The starting design is an antibody Fv that sits across a helix and neighbouring loops of the PTS EIIA type-2 domain of Escherichia coli multiphosphoryl transfer protein 2. All structures and outcomes described here come from computation, not experiment.

Target: PLVTAECITLESDWRSKEEVLKGMTDNLLLAGRCRYPRKLEADLWAREAVFSTGLGFSFAIPHSKSEHIEQSTISVARLQAPVRWGDDEAQFIIMLTLNKHAAGDQHMRIFSRLARRIMHEEFRNALVNAASADAIASLLQHE

Starting design: VH: QVQLVQSGAEVKKPGASVKVSCKAFGYTFTDHAMHWVRQAPGQGLEWVGWISIGGRFSNYAQKFQGRVTMTRDTSISTAYMELSRLRSDDTAVYYCARDGSIRTGYVIWGQGTMVTVSS VL: DIQMTQSPSSVSASVGDRVTIACRASESLYNFLNWYQQRPGKAPQLLIYAASNLKSGVPSRFSGSGSGTDFTLTINSLQPEDFATYYCQQALELPLTFGGGTKLEIK

The two are predicted to dock like this:
Amino acid sequence: PLVTAECITLESDWRSKEEVLKGMTDNLLLAGRCRYPRKLEADLWAREAVFSTGLGFSFAIPHSKSEHIEQSTISVARLQAPVRWGDDEAQFIIMLTLNKHAAGDQHMRIFSRLARRIMHEEFRNALVNAASADAIASLLQHE
Amino acid sequence: QVQLVQSGAEVKKPGASVKVSCKAFGYTFTDHAMHWVRQAPGQGLEWVGWISIGGRFSNYAQKFQGRVTMTRDTSISTAYMELSRLRSDDTAVYYCARDGSIRTGYVIWGQGTMVTVSS
Amino acid sequence: DIQMTQSPSSVSASVGDRVTIACRASESLYNFLNWYQQRPGKAPQLLIYAASNLKSGVPSRFSGSGSGTDFTLTINSLQPEDFATYYCQQALELPLTFGGGTKLEIK
Repeated sequence: PLVTAECITLESDWRSKEEVLKGMTDNLLLAGRCRYPRKLEADLWAREAVFSTGLGFSFAIPHSKSEHIEQSTISVARLQAPVRWGDDEAQFIIMLTLNKHAAGDQHMRIFSRLARRIMHEEFRNALVNAASADAIASLLQHE
Repeated sequence: QVQLVQSGAEVKKPGASVKVSCKAFGYTFTDHAMHWVRQAPGQGLEWVGWISIGGRFSNYAQKFQGRVTMTRDTSISTAYMELSRLRSDDTAVYYCARDGSIRTGYVIWGQGTMVTVSS
Repeated sequence: DIQMTQSPSSVSASVGDRVTIACRASESLYNFLNWYQQRPGKAPQLLIYAASNLKSGVPSRFSGSGSGTDFTLTINSLQPEDFATYYCQQALELPLTFGGGTKLEIK
């Protein structure tokens, strides 16, 4: 499955974009979805360098199609406080790491759909106020 | 306002090295990555490479591998590009450029640094 | 690497003319395509990002269109300050790559 509770972190105390990306990729190692988290992190940073992925509304969607993710995964971090994300701030991070060989153009379709849904206040509120990792996973399952 | 100010023009001989600086003003330097792009006289734009916010990651275009190093010094909000073993076809204007954003498209370029390599 | 092919390489036009510049990518960019204007002796300036979004402060006579592999920059009713070189640039992945440029000259 794309979404698993093991890769959803609530009330995270990460204080910077760098800590967020490092920590979320470390979680993928711990969940058995990535063997080389620093290489996966490098791919995410390379994608950020093309454009920063802050969407406004304190949301960001860092993403990469990478050979270093064994199983395509949507990861989530809900931070205790917002962090800088380029010219934006982010407090709710949805990270898309899609297996390079399985993805085709799937990652852009998922990215576009999520970005569009985040424009709706009801969806943002549901994610922000979700009581558990399972609730967040359920909200994202139709991606 | 937001701007990137680069070091002055350099004239170098083949085989030498050049280090170009790019100082940021008017924004939080640690929030943005830095790219370097060059333009030979009368030619188009060519990406040289980039360095990440924390400086831990960089990529260089294949033709520069082994000859270019990009660094940053956050204490003075300055990025650097050093190119070694210079050749005459490295003669170009070198630009630094701050990354843009998916939401707003803001990309900031430095004024350029002319590097001339001649014997 | 994603190759960008830009045409024409140069255009001669008069003030008031409409000019169209084409850019083709070797693989789908979706809408991740930027357009830059470069005046002689100056750094490039962003005009359009994400294929069709005008950067703040860019006159409305500029427009961008296209998605996937084929993109177009259009300048309606050319002004004297528009005579410059224009570059497309893919914004999908590293290494960043640019079109070869289109030099727009006064007729």

Binder residues are marked HC (heavy chain) or LC (light chain) and numbered sequentially along each chain; unmarked residues are the target's. HC W50, HC I53 and HC F57 gather around the helical W45, while LC L94 and LC L96 cover V50. HC G100 and HC I102 hydrogen-bond to S52, backbone to backbone. Salt bridges join HC D31 to R84, HC R56 to E41, HC R98 to D87 and HC R103 to D88. Each step mutates the incumbent, the best design so far, which is replaced only when a variant outranks it.

Step 1, LC Y30S, removes a CDR-L1 ring lying against D105 and M108. The variant ranks better and becomes the incumbent. Serine only grazes M108, so the ring may be unhelpful bulk in this setting.

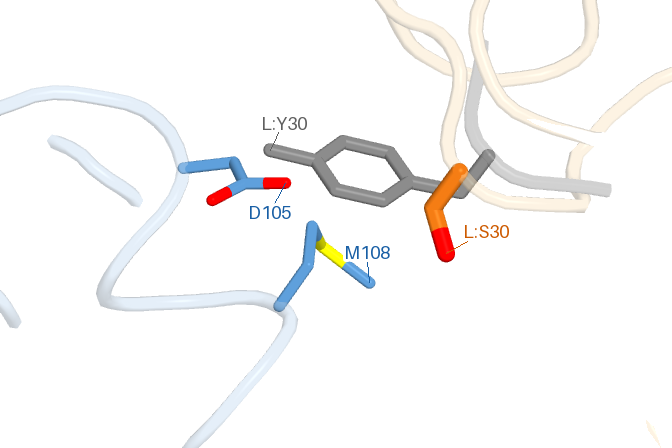
LC Y30S beside D105 and M108, with the old side chain gray, the new one orange and target residues blue. Dashes in these pictures mark polar contacts in a single prediction; the discussion ignores those that don't recur across predictions.

Step 2 pairs HC F57Y, where phenylalanine meets E41, A42 and W45, with LC F32E, where it meets M108 and F111. Predicted binding is essentially unchanged. Tyrosine adds a hydrogen bond to E41 and glutamate a salt bridge to R47, perhaps offsetting the lost hydrophobic contacts.

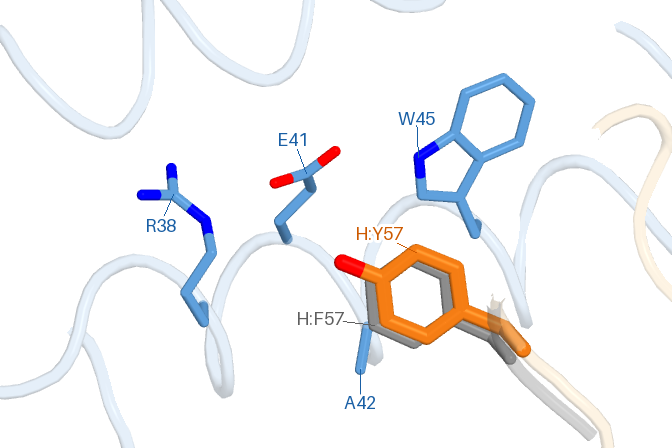
HC F57Y with R38, E41, A42 and W45.

In step 3, HC R98F removes the salt bridge to D87, and LC F32V shrinks the residue facing M108 and F111. Predicted binding is greatly reduced. The Fv cannot be placed reliably, and the two mutations' effects cannot be separated.

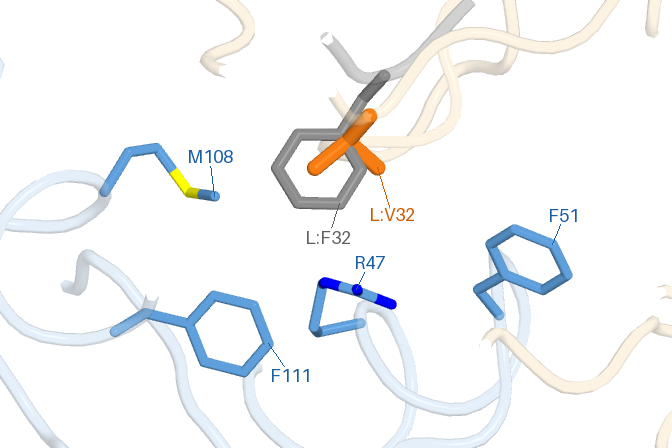
LC F32V with R47, F51, M108 and F111.

Step 4 combines HC W50I, replacing the indole over W45, A46 and A49, with LC L94W, enlarging the residue against A46 and V50. This design ranks far worse, and its placement is uncertain. Reshaping both residues plausibly spoils the fit around the helix.

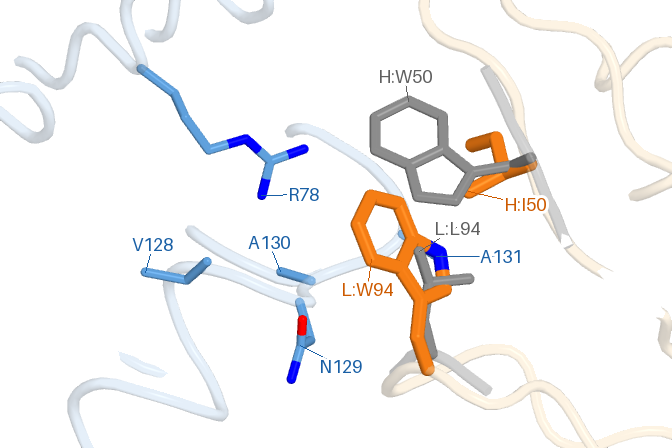
LC L94W and HC W50I, with the incumbent overlaid on the new pose, near R78 and V128 to A131.

Step 5 introduces HC I53R and HC G54E in CDR-H2, where isoleucine contacts E18 and W45 and glycine skims E18. The result is expected to be a weaker binder. Arginine keeps W45 but approaches K17, and glutamate lies near E18, suggesting repulsion between like charges.

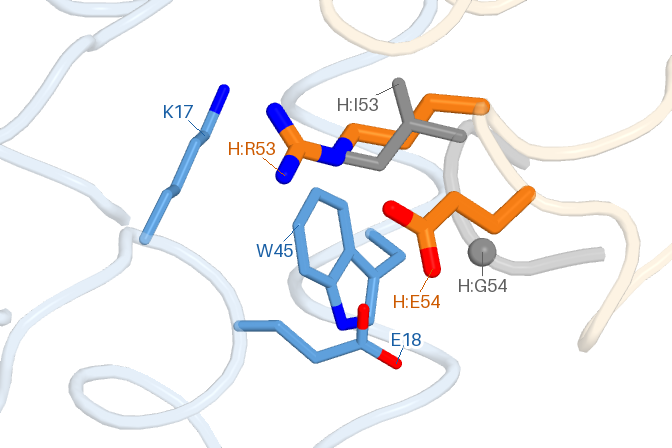
HC I53R and HC G54E with K17, E18 and W45.

Step 6, HC F57I, exchanges the ring spanning E41, A42 and W45 for a branched side chain. It ranks worse. Isoleucine retains A42 and W45 but misses E41, so the reach of an aromatic ring probably matters.

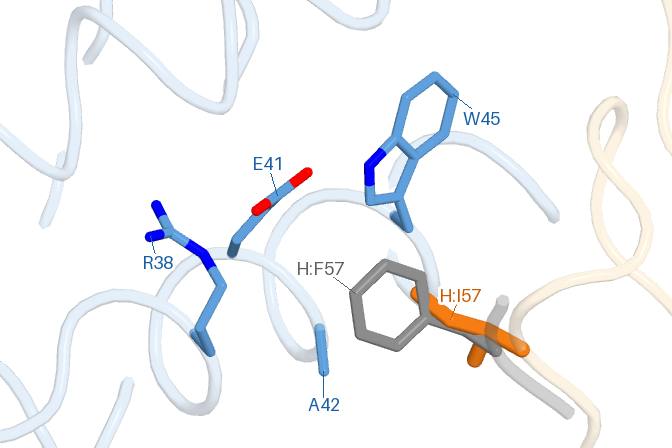
HC F57I with R38, E41, A42 and W45.

In step 7, HC R56D reverses a charge that pairs with E41 but lies close to R38. Predicted binding stays about level. Aspartate finds no lasting partner; the arginine's attraction and repulsion may have roughly cancelled.

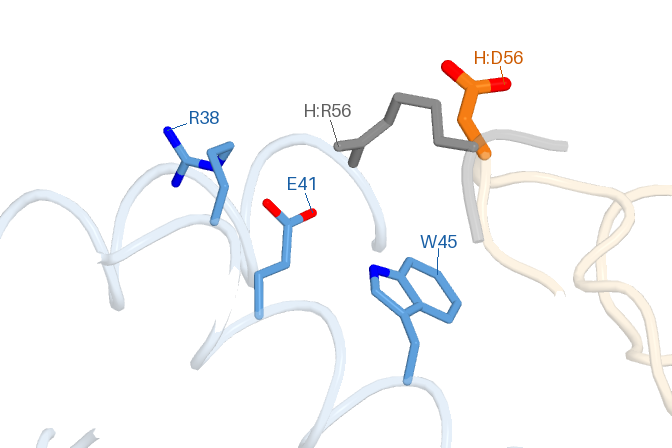
HC R56D with R38, E41 and W45.

Step 8, HC G100S, adds a side chain where the CDR-H3 backbone bonds to S52. Predicted binding is reduced. The bond survives, so the contacts offer no explanation, although the loop may need glycine's small size or conformational freedom.

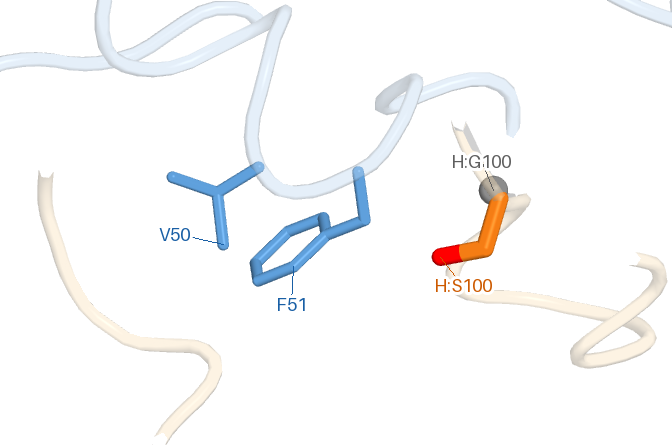
HC G100S with V50 and F51.

Step 9 makes HC W50I alone, again at the contact with W45, A46 and A49. The variant is expected to be a far weaker binder and has no dependable placement. This mutation suffices for a large loss without LC L94W, probably because isoleucine cannot cover the helix's small alanines as a broad indole does.

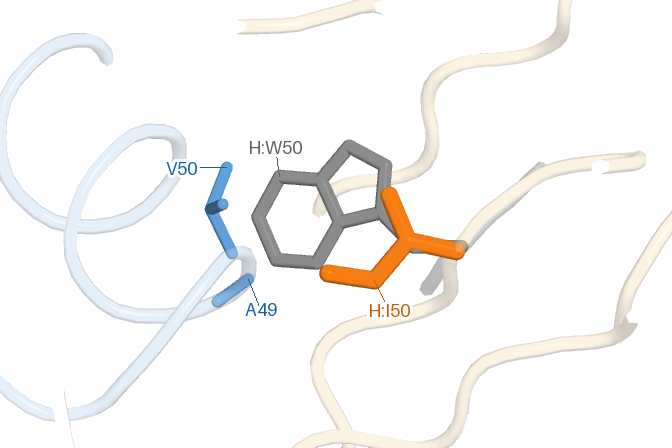
HC W50I, with the incumbent overlaid on the new pose, near A49 and V50.

Step 10, LC F32I, replaces the ring resting on M108 and F111. The design ranks worse. Isoleucine holds M108 but loses F111, apparently without compensation such as the salt bridge that glutamate forms here.

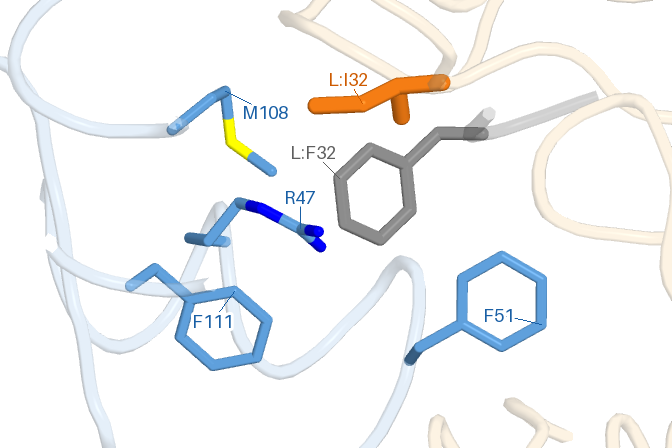
LC F32I with R47, F51, M108 and F111.

Step 11 joins HC D31H and HC R56N, altering the salt-bridge partners of R84 and E41 respectively. Predicted binding is sharply reduced. Histidine touches R84 and G86 without an ion pair, and asparagine makes no persistent contact. Since HC R56 tolerates replacement in step 7, losing HC D31 is the likelier cause, though it is not tested alone.

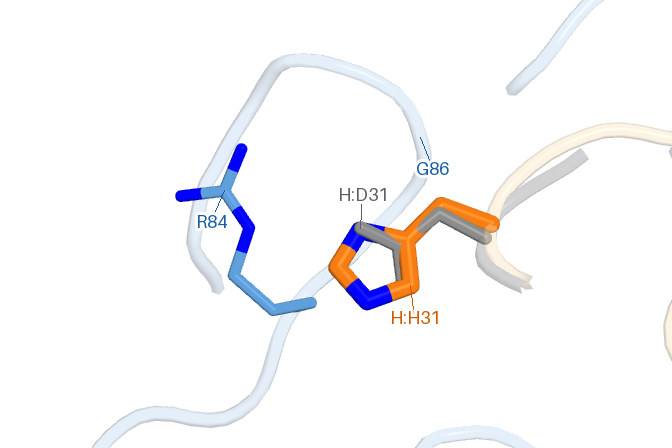
HC D31H with R84 and G86.

Step 12, HC I53W, enlarges the side chain against E18 and W45. A weaker binder is expected. Tryptophan touches both residues too, leaving the cause unclear; its bulk may fit poorly.

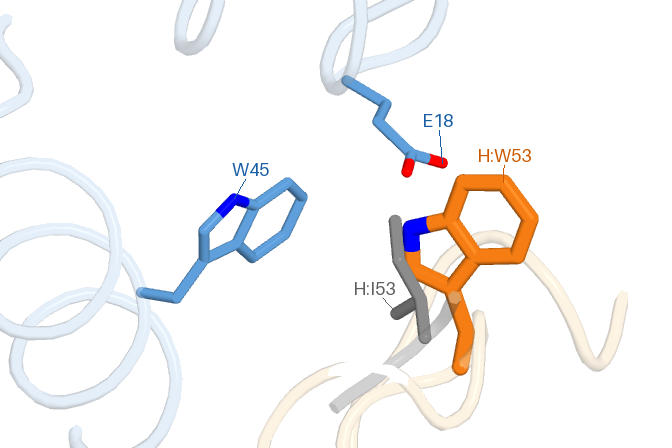
HC I53W with E18 and W45.

Step 13 couples HC F57Y, over E41, A42 and W45, with HC I102L, against S52, T53 and F111. The ranking hardly moves. Tyrosine hydrogen-bonds to E41, while leucine keeps the S52 backbone bond and nestles among F51, T53, L55 and F111. This largely hydrophobic patch seems to accept either isomer.

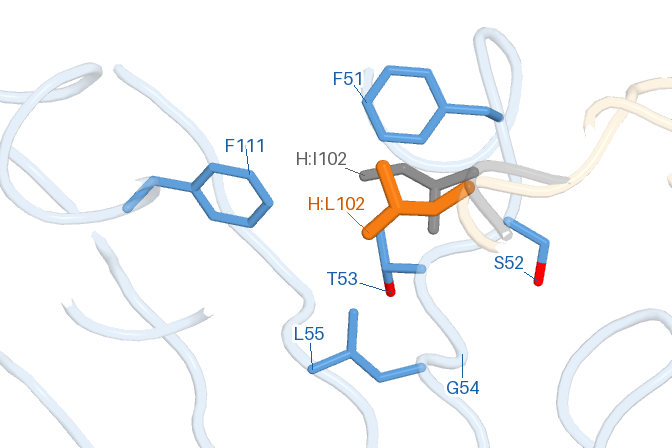
HC I102L with F51, S52, T53, L55 and F111.

Step 14 makes HC G54N and HC Y106N, at positions that only brush E18 and D87 respectively. Predicted binding is improved, and both mutations enter the incumbent. The asparagines make similarly faint contacts, which neither explain the gain nor show which mutation supplies it.

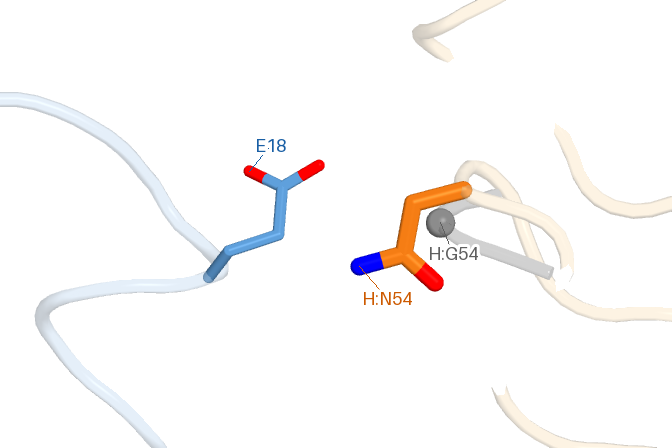
HC G54N beside E18.

In step 15, HC R98K shortens the cation paired with D87. Predicted binding is about the same. Lysine makes no stable target contact, but HC N106 now hydrogen-bonds to D87 and HC H32 leans on it, possibly making up for the salt bridge.

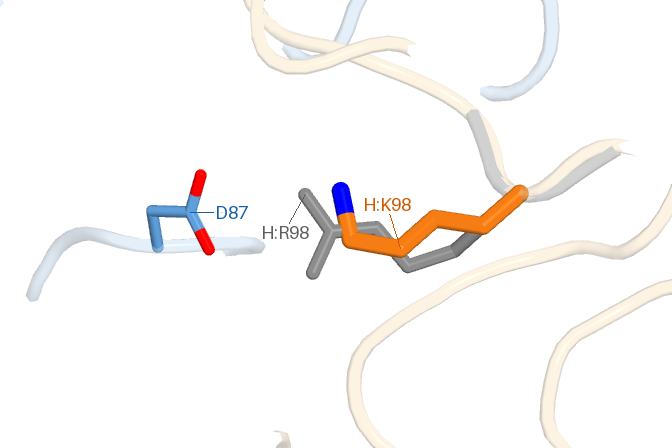
HC R98K beside D87.

Step 16 combines HC F57Y, over E41, A42 and W45, with the reversion LC S30Y, where serine now contacts M108. The variant ranks about level with the incumbent. HC Y57 loses touch with E41, and LC Y30 reaches D105 as well as M108. Serine's earlier advantage may therefore depend on the surrounding sequence.

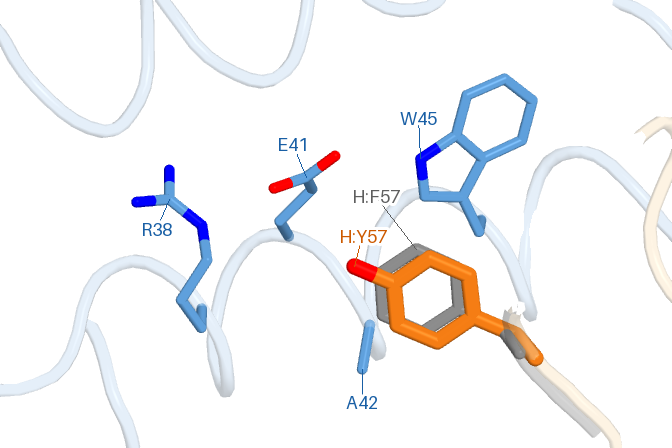
HC F57Y with R38, E41, A42 and W45.

Step 17 brings together HC S101V, at a residue just within reach of F51 and S52, and LC N34M, at one with no consistent contact. Predicted binding is slightly reduced. Valine meets S52 and D87, and methionine meets F51, but HC D31 loses G86 and HC I53 loses E18. The added hydrophobic contacts may not repay these shifts.

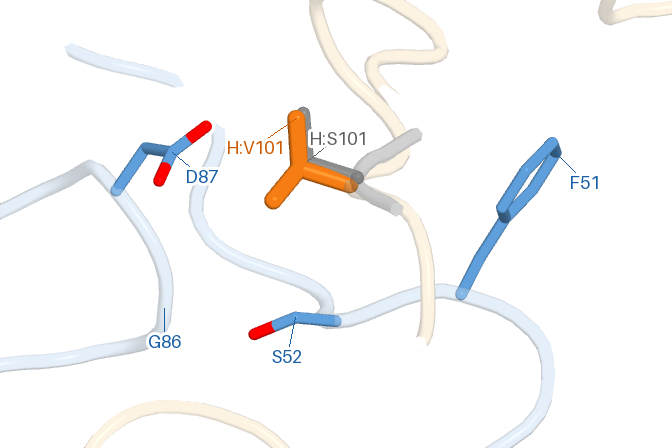
HC S101V with F51, S52, G86 and D87.

Step 18 pairs HC I53P, where isoleucine contacts E18 and W45, with HC F57Y, over E41, A42 and W45. The design is expected to be a stronger binder and becomes the incumbent. Proline keeps W45, HC N54 settles against E18, and tyrosine hydrogen-bonds to E41. Earlier pairs containing HC F57Y are neutral, which hints that proline helps by stiffening CDR-H2, but neither mutation is isolated.

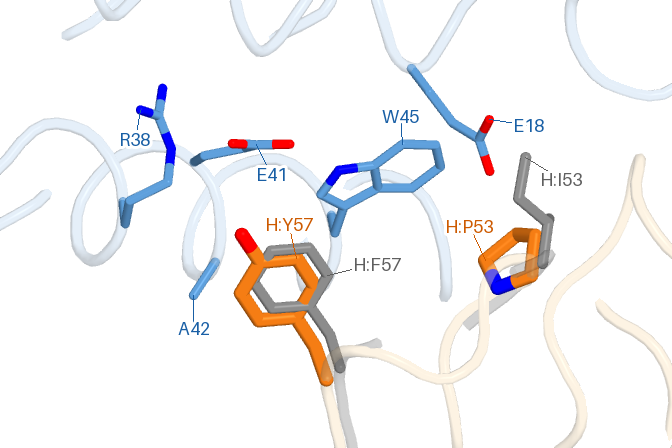
HC I53P and HC F57Y with E18, R38, E41, A42 and W45.

This variant is the best overall and ranks far better than the start, with a confidently predicted interface. It carries LC Y30S, HC I53P, HC G54N, HC F57Y and HC Y106N.

Final design: VH: QVQLVQSGAEVKKPGASVKVSCKAFGYTFTDHAMHWVRQAPGQGLEWVGWISPNGRYSNYAQKFQGRVTMTRDTSISTAYMELSRLRSDDTAVYYCARDGSIRTGNVIWGQGTMVTVSS VL: DIQMTQSPSSVSASVGDRVTIACRASESLSNFLNWYQQRPGKAPQLLIYAASNLKSGVPSRFSGSGSGTDFTLTINSLQPEDFATYYCQQALELPLTFGGGTKLEIK

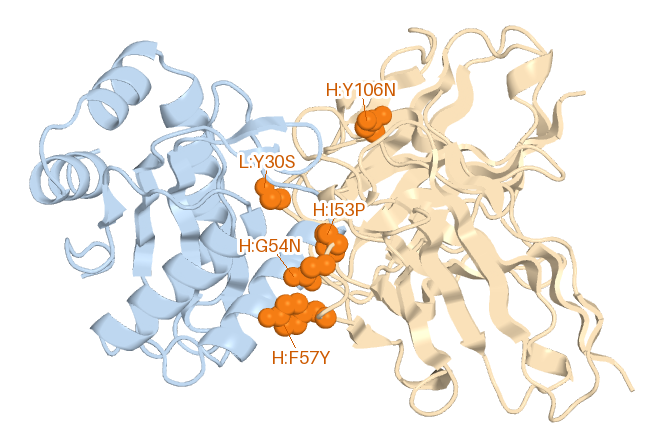
The final complex, with the target pale blue, the binder pale orange and mutated side chains as orange spheres.

For this target, the predictions favor aromatic cover of the helix around W45, with tryptophan at HC 50 above all and phenylalanine or tyrosine at HC 57. Along the S52 loop they favor glycine at HC 100 and accept isoleucine or leucine at HC 102. Aspartate at HC 31, facing R84, appears to be an important charge. Arginine at HC 56 is dispensable, and HC 98 accepts lysine, at least with asparagine at HC 106. Phenylalanine at LC 32 suits M108 and F111, although glutamate paired with R47 is tolerated alongside HC F57Y.

Around this core, the preferred combination is compact: proline at HC 53, asparagine at HC 54 and HC 106, and serine at LC 30. The predictions argue against isoleucine in place of the rings at HC 50, HC 57 or LC 32, against tryptophan at HC 53 or serine at HC 100, and against setting like charges beside K17 and E18.